The target is an ArsR/SmtB family transcription factor from Dyadobacter.

Target sequence: MEIKDFNRVSKALSDRNRVLMLIEAAKQEWIEYSDLLLTFNLSQPTISHHIKILRDAGLLVIKKDGTRIRCSLGYQVIDELNYYLQELVNQRPRRS

Starting minibinder: PSAELNAAYPEIFWEAMEASDEAEDLGELRAALQRIVERLQEKYPGFRYANRIVDRPEDDEDDDDDDLGLEIGIFDANGRELSRVRNRWRRR

Folding the sequences together gives this model.
């Protein structure tokens, strides 16, 4: 994960509603886009804005299945973020 | 929002996302948005549509320096805005 990718992901995570949307999407293997519209007390334009930000960061994967739009967590990006953060932790000075 | 609008909204979101993924410059983006409006008018003829590109997305509280905002407005027959799909496009 390059620093510019980390910055994009970090910016996407910096909003409370976007984090809650990721938590909701994590509850099952995939959910429909319509479920996000129904779950959050936000306007349709606000939700579409947030979902696009999450998708552009790779934190959501969005696929069309016929007339349905499916959303799932972007585990590749999440795994890369986790690895990036673990490298920082691994540089922590040890105390005797 | 009506049942017809709720049924169309995810597809309108999908179309805007594909346009923003595929466009390599502003001219391609404008052409893609116009094609979306034309397709939506055919498939969901009960609404009117207009696209808009803005220098700074409305309601973008966070961040972005150089992204353009993309909107597809959805209107009734009298021109009243019923909803919008909000999207973004990073300058290439």
């Amino acid at each position: 994960m390059e620093i510019k990718d980390f910055n994009r992901v970090s910016k996407a995570l910096s909003d409370r509603n976007r984090v809650l949307m990721l938590i909701e999407a994590a509850k099952q293997e995939w959910i429909e886009y319509s479920d996000l519209l129904l779950t959050f007390n936000l306007s349709q334009p606000t939700i579409s804005h947030h979902i696009k930000i999450l998708r552009d960061a790779g934190l959501l994967v969005i696929k069309k299945d016929g007339t349905r739009i499916r959303c799932s967590l972007g585990y590749q990006v999440i795994d890369e973020l986790n690895y990036y953060l673990q490298e920082l932790v691994n540089q922590r000075p040890r105390r005797s | 929002p009506s049942a017809e609008l709720n049924a169309a909204y995810p597809e309108i979101f999908w179309e805007a996302m594909e346009a923003s993924d595929e466009a390599e410059d502003l001219g391609e983006l404008r052409a893609a948005l116009q094609r979306i409006v034309e397709r939506l008018q055919e498939k969901y003829p009960g609404f009117r549509y207009a696209n808009r590109i803005v220098d700074r997305p409305e309601d973008d509280e966070d961040d972005d320096d150089d992204d353009l905002g993309l909107e597809i407005g959805i209107f009734d027959a009298n021109g009243r805005e019923l909803s919008r799909v909000r999207n973004r496009w990073r300058r290439r």

All structures and changes in binding here are computed predictions, not laboratory measurements.

Round 1 makes D62→E + R86→L in the binder. Loop residue D62 grazes target K11, S14 and R18, while R86, on strand 3, lies against target P45 and hydrogen-bonds to H49. How does the variant compare with the starting design in predicted affinity?

Result: It falls short, so the start remains the working design. Leucine keeps the packing and a backbone hydrogen bond to target S48, but its side chain cannot bond to H49, a plausible cost.

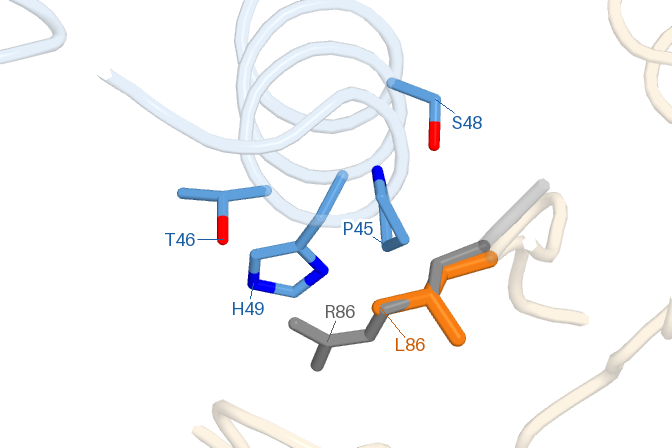
R86→L near target P45, T46, S48 and H49, with the old side chain gray, the new one orange and target residues blue. Dashes in these pictures mark polar contacts in a single prediction; the text goes by what most predictions agree on, which may be fewer bonds.

Round 2 tries S20→A + V85→L. S20, on helix 1, hydrogen-bonds to target K52, and V85, on strand 3, brushes target S48. Is the variant predicted to bind worse than the working design?

Result: Yes, it is worse. Neither new residue holds a steady contact, and binder F13 loses target Y33 and I62, suggesting a disturbance beyond the missing hydroxyl.

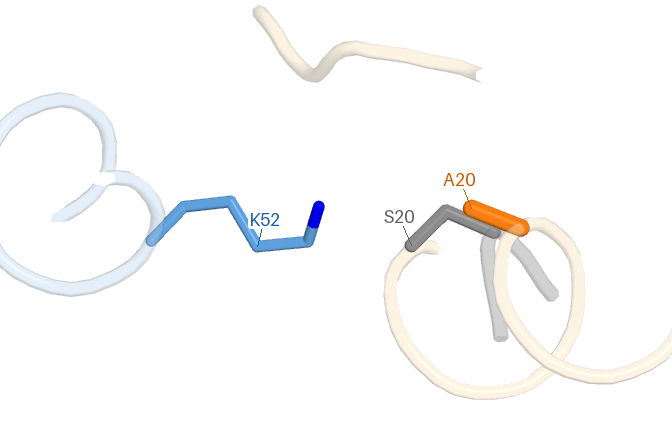
S20→A beside target K52.

Round 3 pairs Y9→K + R88→E. Y9, on helix 1, rests against target Q44, and the backbone of R88, on strand 3, bonds to target K52. Would this hurt the modelled grip?

Result: Yes, it would weaken it greatly. Those contacts survive, and E88 adds a hydrogen bond to target H49, so the contacts do not explain the drop.

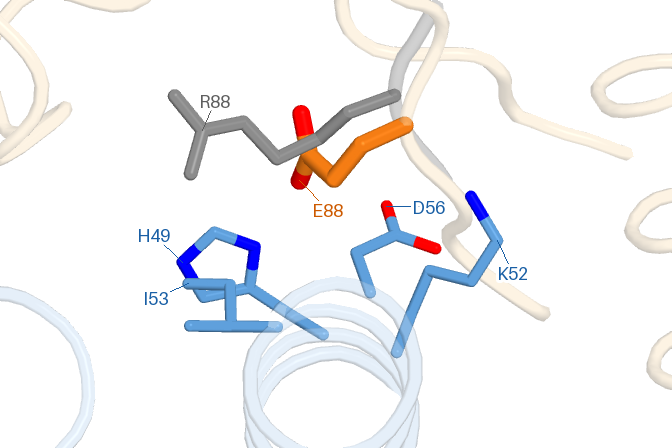
R88→E among target H49, K52, I53 and D56.

Round 4 makes L5→T + Y9→S on helix 1. L5 has no steady partner, while Y9 touches target Q44. How does predicted affinity compare with the working design's?

Result: It is lower. Serine still reaches target Q44, and binder D62 gains a salt bridge to target K11. The smaller side chains may bury less surface or support the helix less well.

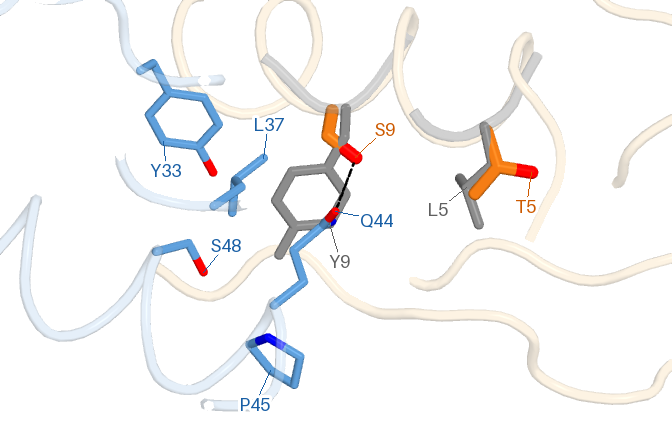
Y9→S + L5→T with target Y33, L37, Q44, P45 and S48.

Round 5 tries N6→K + V54→A, in helix 1 and a loop, where neither residue steadily touches the target. Is this variant expected to bind worse?

Result: No, it is better, and becomes the working design. Neither replacement makes steady contact, and binder S20 loses its bond to target K52, leaving the gain unexplained.

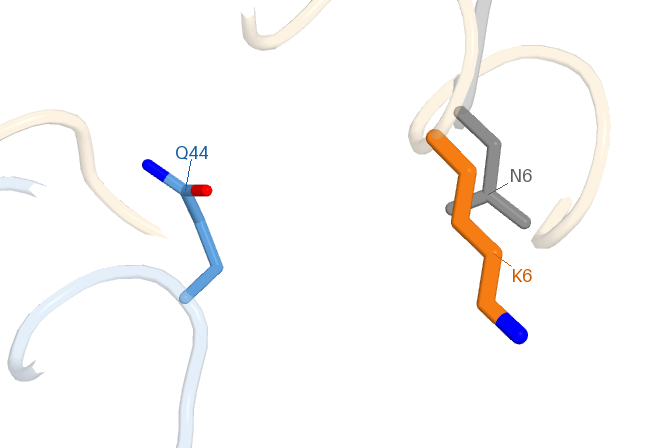
N6→K near target Q44.

Round 6 makes Y9→H + P10→Q on helix 1. Y9 now leans on target L37 and Q44, and P10 on target Y33 and I69. Would the pair hurt the predicted grip?

Result: No, it would improve it, and both mutations are kept. H9 hydrogen-bonds to target Y33 and Q44, Q10 to the backbone of target T67, and binder S83 to target Q44. This patch seems to suit polar partners, and removing proline may also steady the helix.

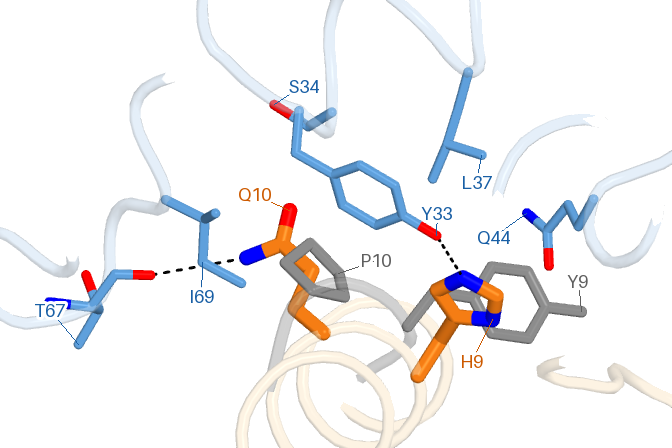
Y9→H + P10→Q with target Y33, L37, Q44, T67 and I69.

Round 7 combines H9→S + M17→D + R88→W. H9 bonds to target Y33 and Q44; M17, on helix 1, nestles against target K52, R55 and I62; R88 meets target K52 and I53 and forms a salt bridge with D56. How does predicted affinity compare with the working design's?

Result: It falls far short. The binder cannot be placed reliably, so its contacts are unknown. One possible cause is putting a short, charged aspartate where methionine covers nonpolar surface.

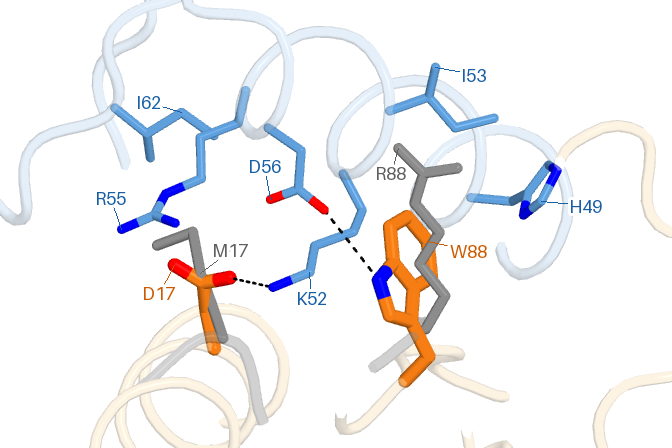
R88→W + M17→D with target K52, I53, R55, D56 and I62.

Round 8 tries H9→Y + D64→Y. H9 bonds to target Y33 and Q44, while loop residue D64 skims target K11. Is the variant predicted to bind worse?

Result: Yes, far worse. Y9 still bonds to target Y33 and reaches the Q44 backbone, while Y64 finds no steady partner. Binder Q10 loses its bond to target T67, and binder D21 and E61 approach target D56 and D15, so repulsion between acids may contribute.

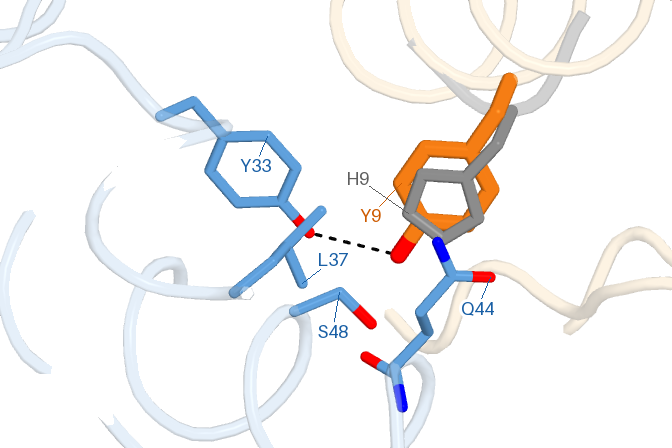
H9→Y beside target Y33, L37, Q44 and S48.

Round 9 combines E42→A + N51→F + G69→P, in helix 2, strand 1 and strand 2. None has a lasting target contact. Would they hurt the modelled grip?

Result: No, they would improve it, and all three join the working design. They remain off the interface, but binder D62 gains a hydrogen bond to target H49, perhaps through an indirect change in its loop's position.

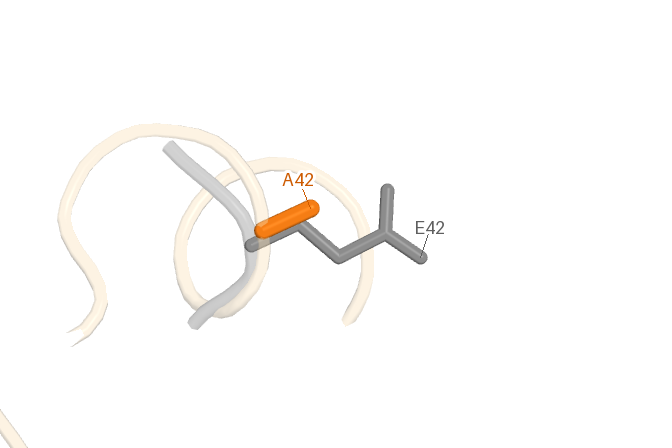
E42→A, with no target residue close enough to draw.

Round 10 makes S20→A + D67→E + R84→F. S20 again bonds to target K52, D67 on strand 2 has no steady partner, and R84 on strand 3 touches target P45. How does predicted affinity compare with the working design's?

Result: It is much lower. F84 still covers target P45, but A20 cannot bond to K52, and binder D62 loses its bond to target H49. Both variants carrying S20→A fare worse, hinting that the hydroxyl matters, though neither isolates it.

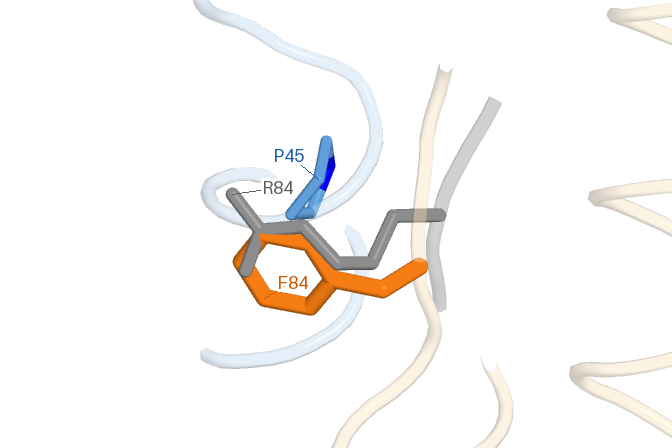
R84→F beside target P45.

Round 11 pairs R86→L + R90→Y on strand 3. R86 touches target P45 and bonds to H49, while R90 sits near the like charge of target R8. Is this variant expected to bind worse?

Result: Yes, it is worse. Y90 settles against target R8 and D56, and L86 keeps its packing, but target H49 loses its hydrogen bonds to binder positions 86 and 62. Binder D62 also loses a salt bridge to target R18. These losses may outweigh any relief from repulsion.

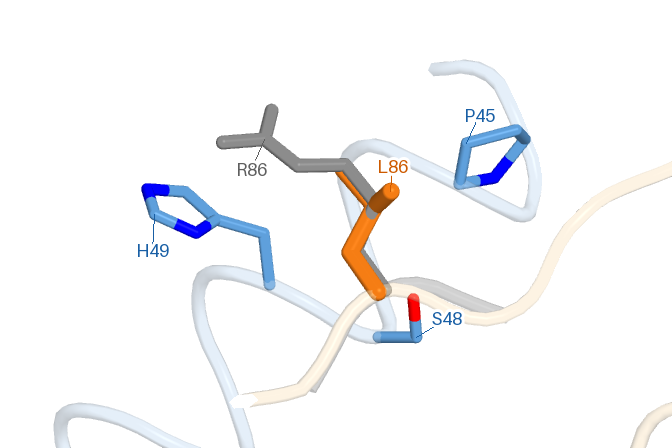
R86→L with target P45, S48 and H49.

Round 12 tries F13→I + S83→N. F13, on helix 1, fits among target Y33, S48, I51, I62 and I69, and S83, on strand 3, bonds to target Q44. Would this hurt the predicted grip?

Result: Yes, it would weaken it sharply. N83 preserves its bond, but I13 reaches only target Y33 and I69. The smaller, branched side chain probably underfills this largely hydrophobic patch.

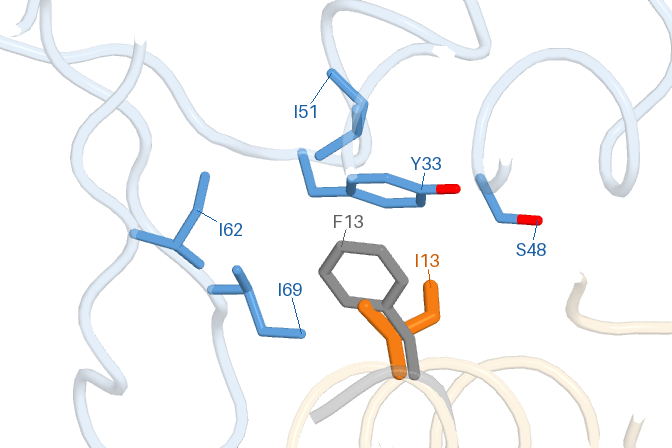
F13→I among target Y33, S48, I51, I62 and I69.

Round 13 combines Q10→W + W14→F + N87→L. Q10 bonds to the backbone of target T67, W14 on helix 1 lies along target I62, K63 and K64, and N87 on strand 3 bonds to target K52. How does computed affinity compare with the working design's?

Result: It falls far short. W10 meets target Y33, I51 and I69, F14 trades target K63 for I69, and L87 still touches target K52. The hydrogen bonds from positions 10 and 87 disappear, and nonpolar contact apparently does not compensate.

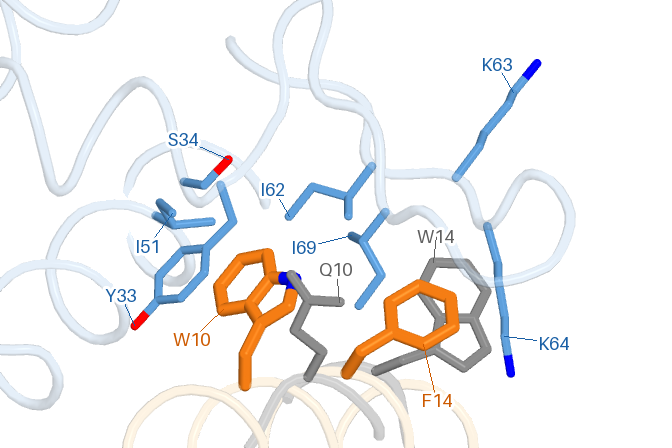
W14→F + Q10→W with target Y33, I51, I62, K63, K64 and I69.

Round 14 makes D60→N + D62→E + R88→W. Loop residue D60 grazes target H49; D62 pairs with target R18, bonds to H49 and touches I53; R88 pairs with target D56. Is the variant predicted to bind worse?

Result: Yes, far worse. N60 has no steady contact, and E62 keeps target R18 but loses H49 and nears the acidic D15. W88 spreads over target H49, K52 and I53, with a hydrogen bond to D56 replacing the salt bridge. Poorer charge matching is a plausible cause.

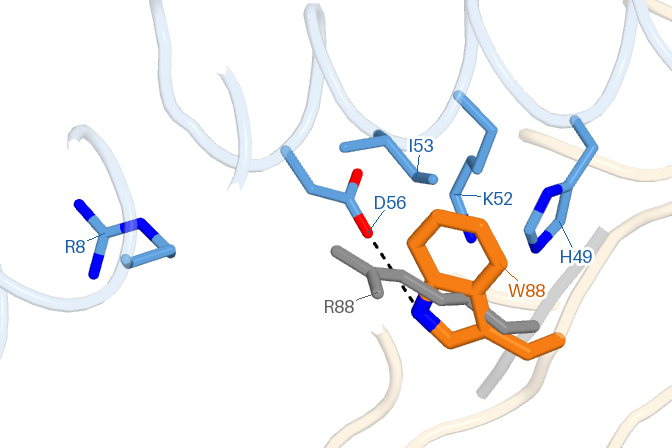
R88→W among target R8, H49, K52, I53 and D56.

Round 15 tries D21→Y + D62→N + R86→Y. D21, on helix 1, forms a salt bridge with target R55, D62 forms one with target R18, and both D62 and R86 bond to target H49. Would this hurt the modelled grip?

Result: Yes, severely. Y21 lies against target R55 and bonds to D56, N62 shifts to target K11, and Y86 stays against target P45 and H49. Losing the salt bridges and the bonds to H49 probably outweighs these contacts.

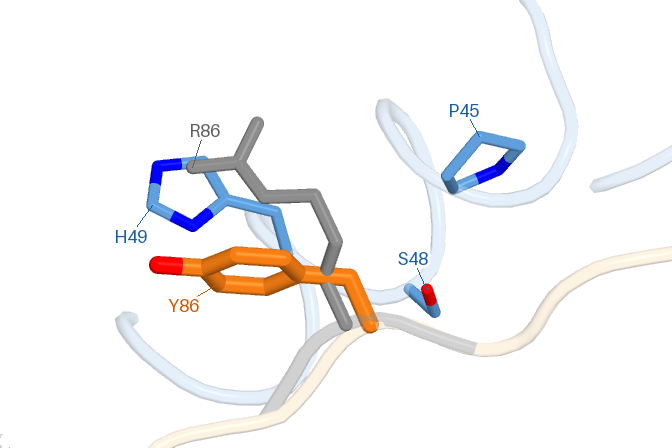
R86→Y beside target P45, S48 and H49.

Round 16 combines D21→N + D62→G + N87→Q. The old residues engage target R55, R18 and K52, respectively. How does predicted affinity compare with the working design's?

Result: It is far lower. N21 offers target R55 only a hydrogen bond, G62 has no steady partner, and Q87 just brushes target K52. As in round 15, removing acids that face target arginines appears costly, and glycine may also loosen the loop.

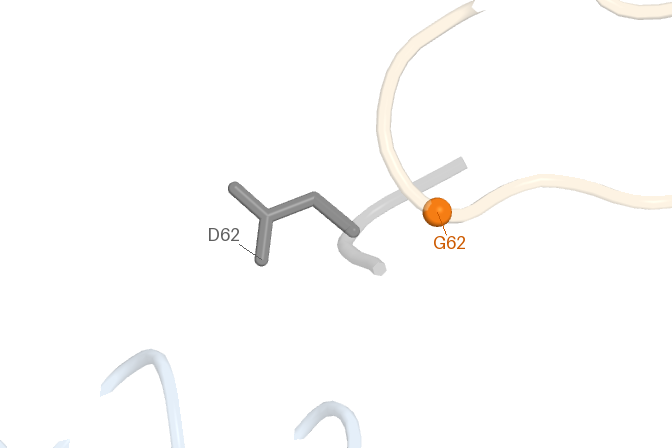
D62→G, with the old binder laid onto the new pose and no target residue close enough to draw.

Round 17 pairs F13→R + R86→Y. F13 fills the patch around target I51, I62 and I69, while R86 meets target P45, S48 and H49. Is this variant expected to bind worse?

Result: Yes, far worse. No dependable bound arrangement emerges, so no new contacts can be read. A charge among the target's isoleucines is a likely problem, though R86→Y may contribute.

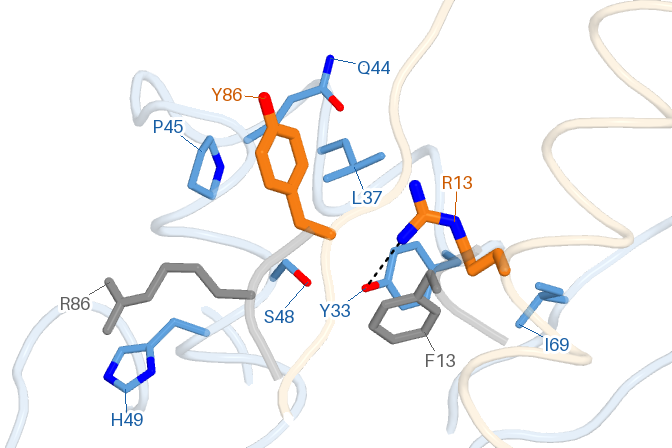
F13→R + R86→Y with target Y33, P45, S48, H49 and I69.

Round 18 makes M17→F + D62→L. M17 rests against target K52, R55 and I62, and D62 engages target R18, H49 and I53. Would this hurt the predicted grip?

Result: Yes, it would weaken it. F17 keeps methionine's partners, while L62 touches target K11 and I53 without aspartate's polar bonds. Binder R88 also loses its backbone bond to target K52. Lost polar pairing is a likely cause, though the bulkier ring may play a part.

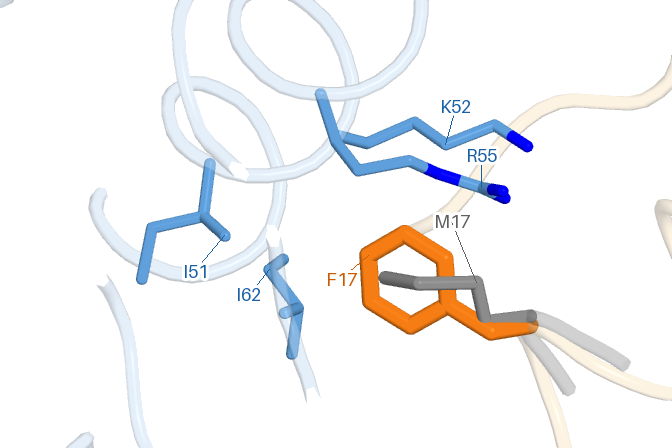
M17→F among target I51, K52, R55 and I62.

The best design overall comes from round 9 and is predicted to bind far better than the start, with a confidently modelled interface. It carries N6→K + Y9→H + P10→Q + E42→A + N51→F + V54→A + G69→P.

Final sequence: PSAELKAAHQEIFWEAMEASDEAEDLGELRAALQRIVERLQAKYPGFRYAFRIADRPEDDEDDDDDDLPLEIGIFDANGRELSRVRNRWRRR

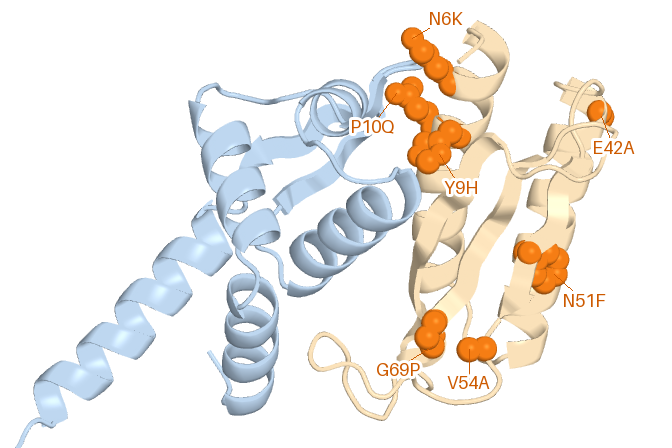
The whole final complex, with the target pale blue, the binder pale orange and side chains that differ from the start as orange spheres.

Because every round changes several residues, preferences at single positions remain inferences. On binder helix 1, the predictions favor a hydrophobic core: aromatic F13 and W14 and flexible M17, together covering the area around target I51, I62 and I69. They favor polar partners on either side, with H9 and Q10 bonding to target Y33 and T67, a small hydroxyl at 20 for target K52, and an acid at 21 for target R55.

Along the binder's loop and strand 3, they favor aspartate at 62 for target R18 and H49, arginine at 86 for target H49, asparagine at 87 for target K52, and arginine at 88 for target D56. Mutations away from the interface can also help. The predictions argue against shrinking or charging the hydrophobic core, bringing acids near target D15 or D56, and trading salt bridges or hydrogen bonds for nonpolar bulk.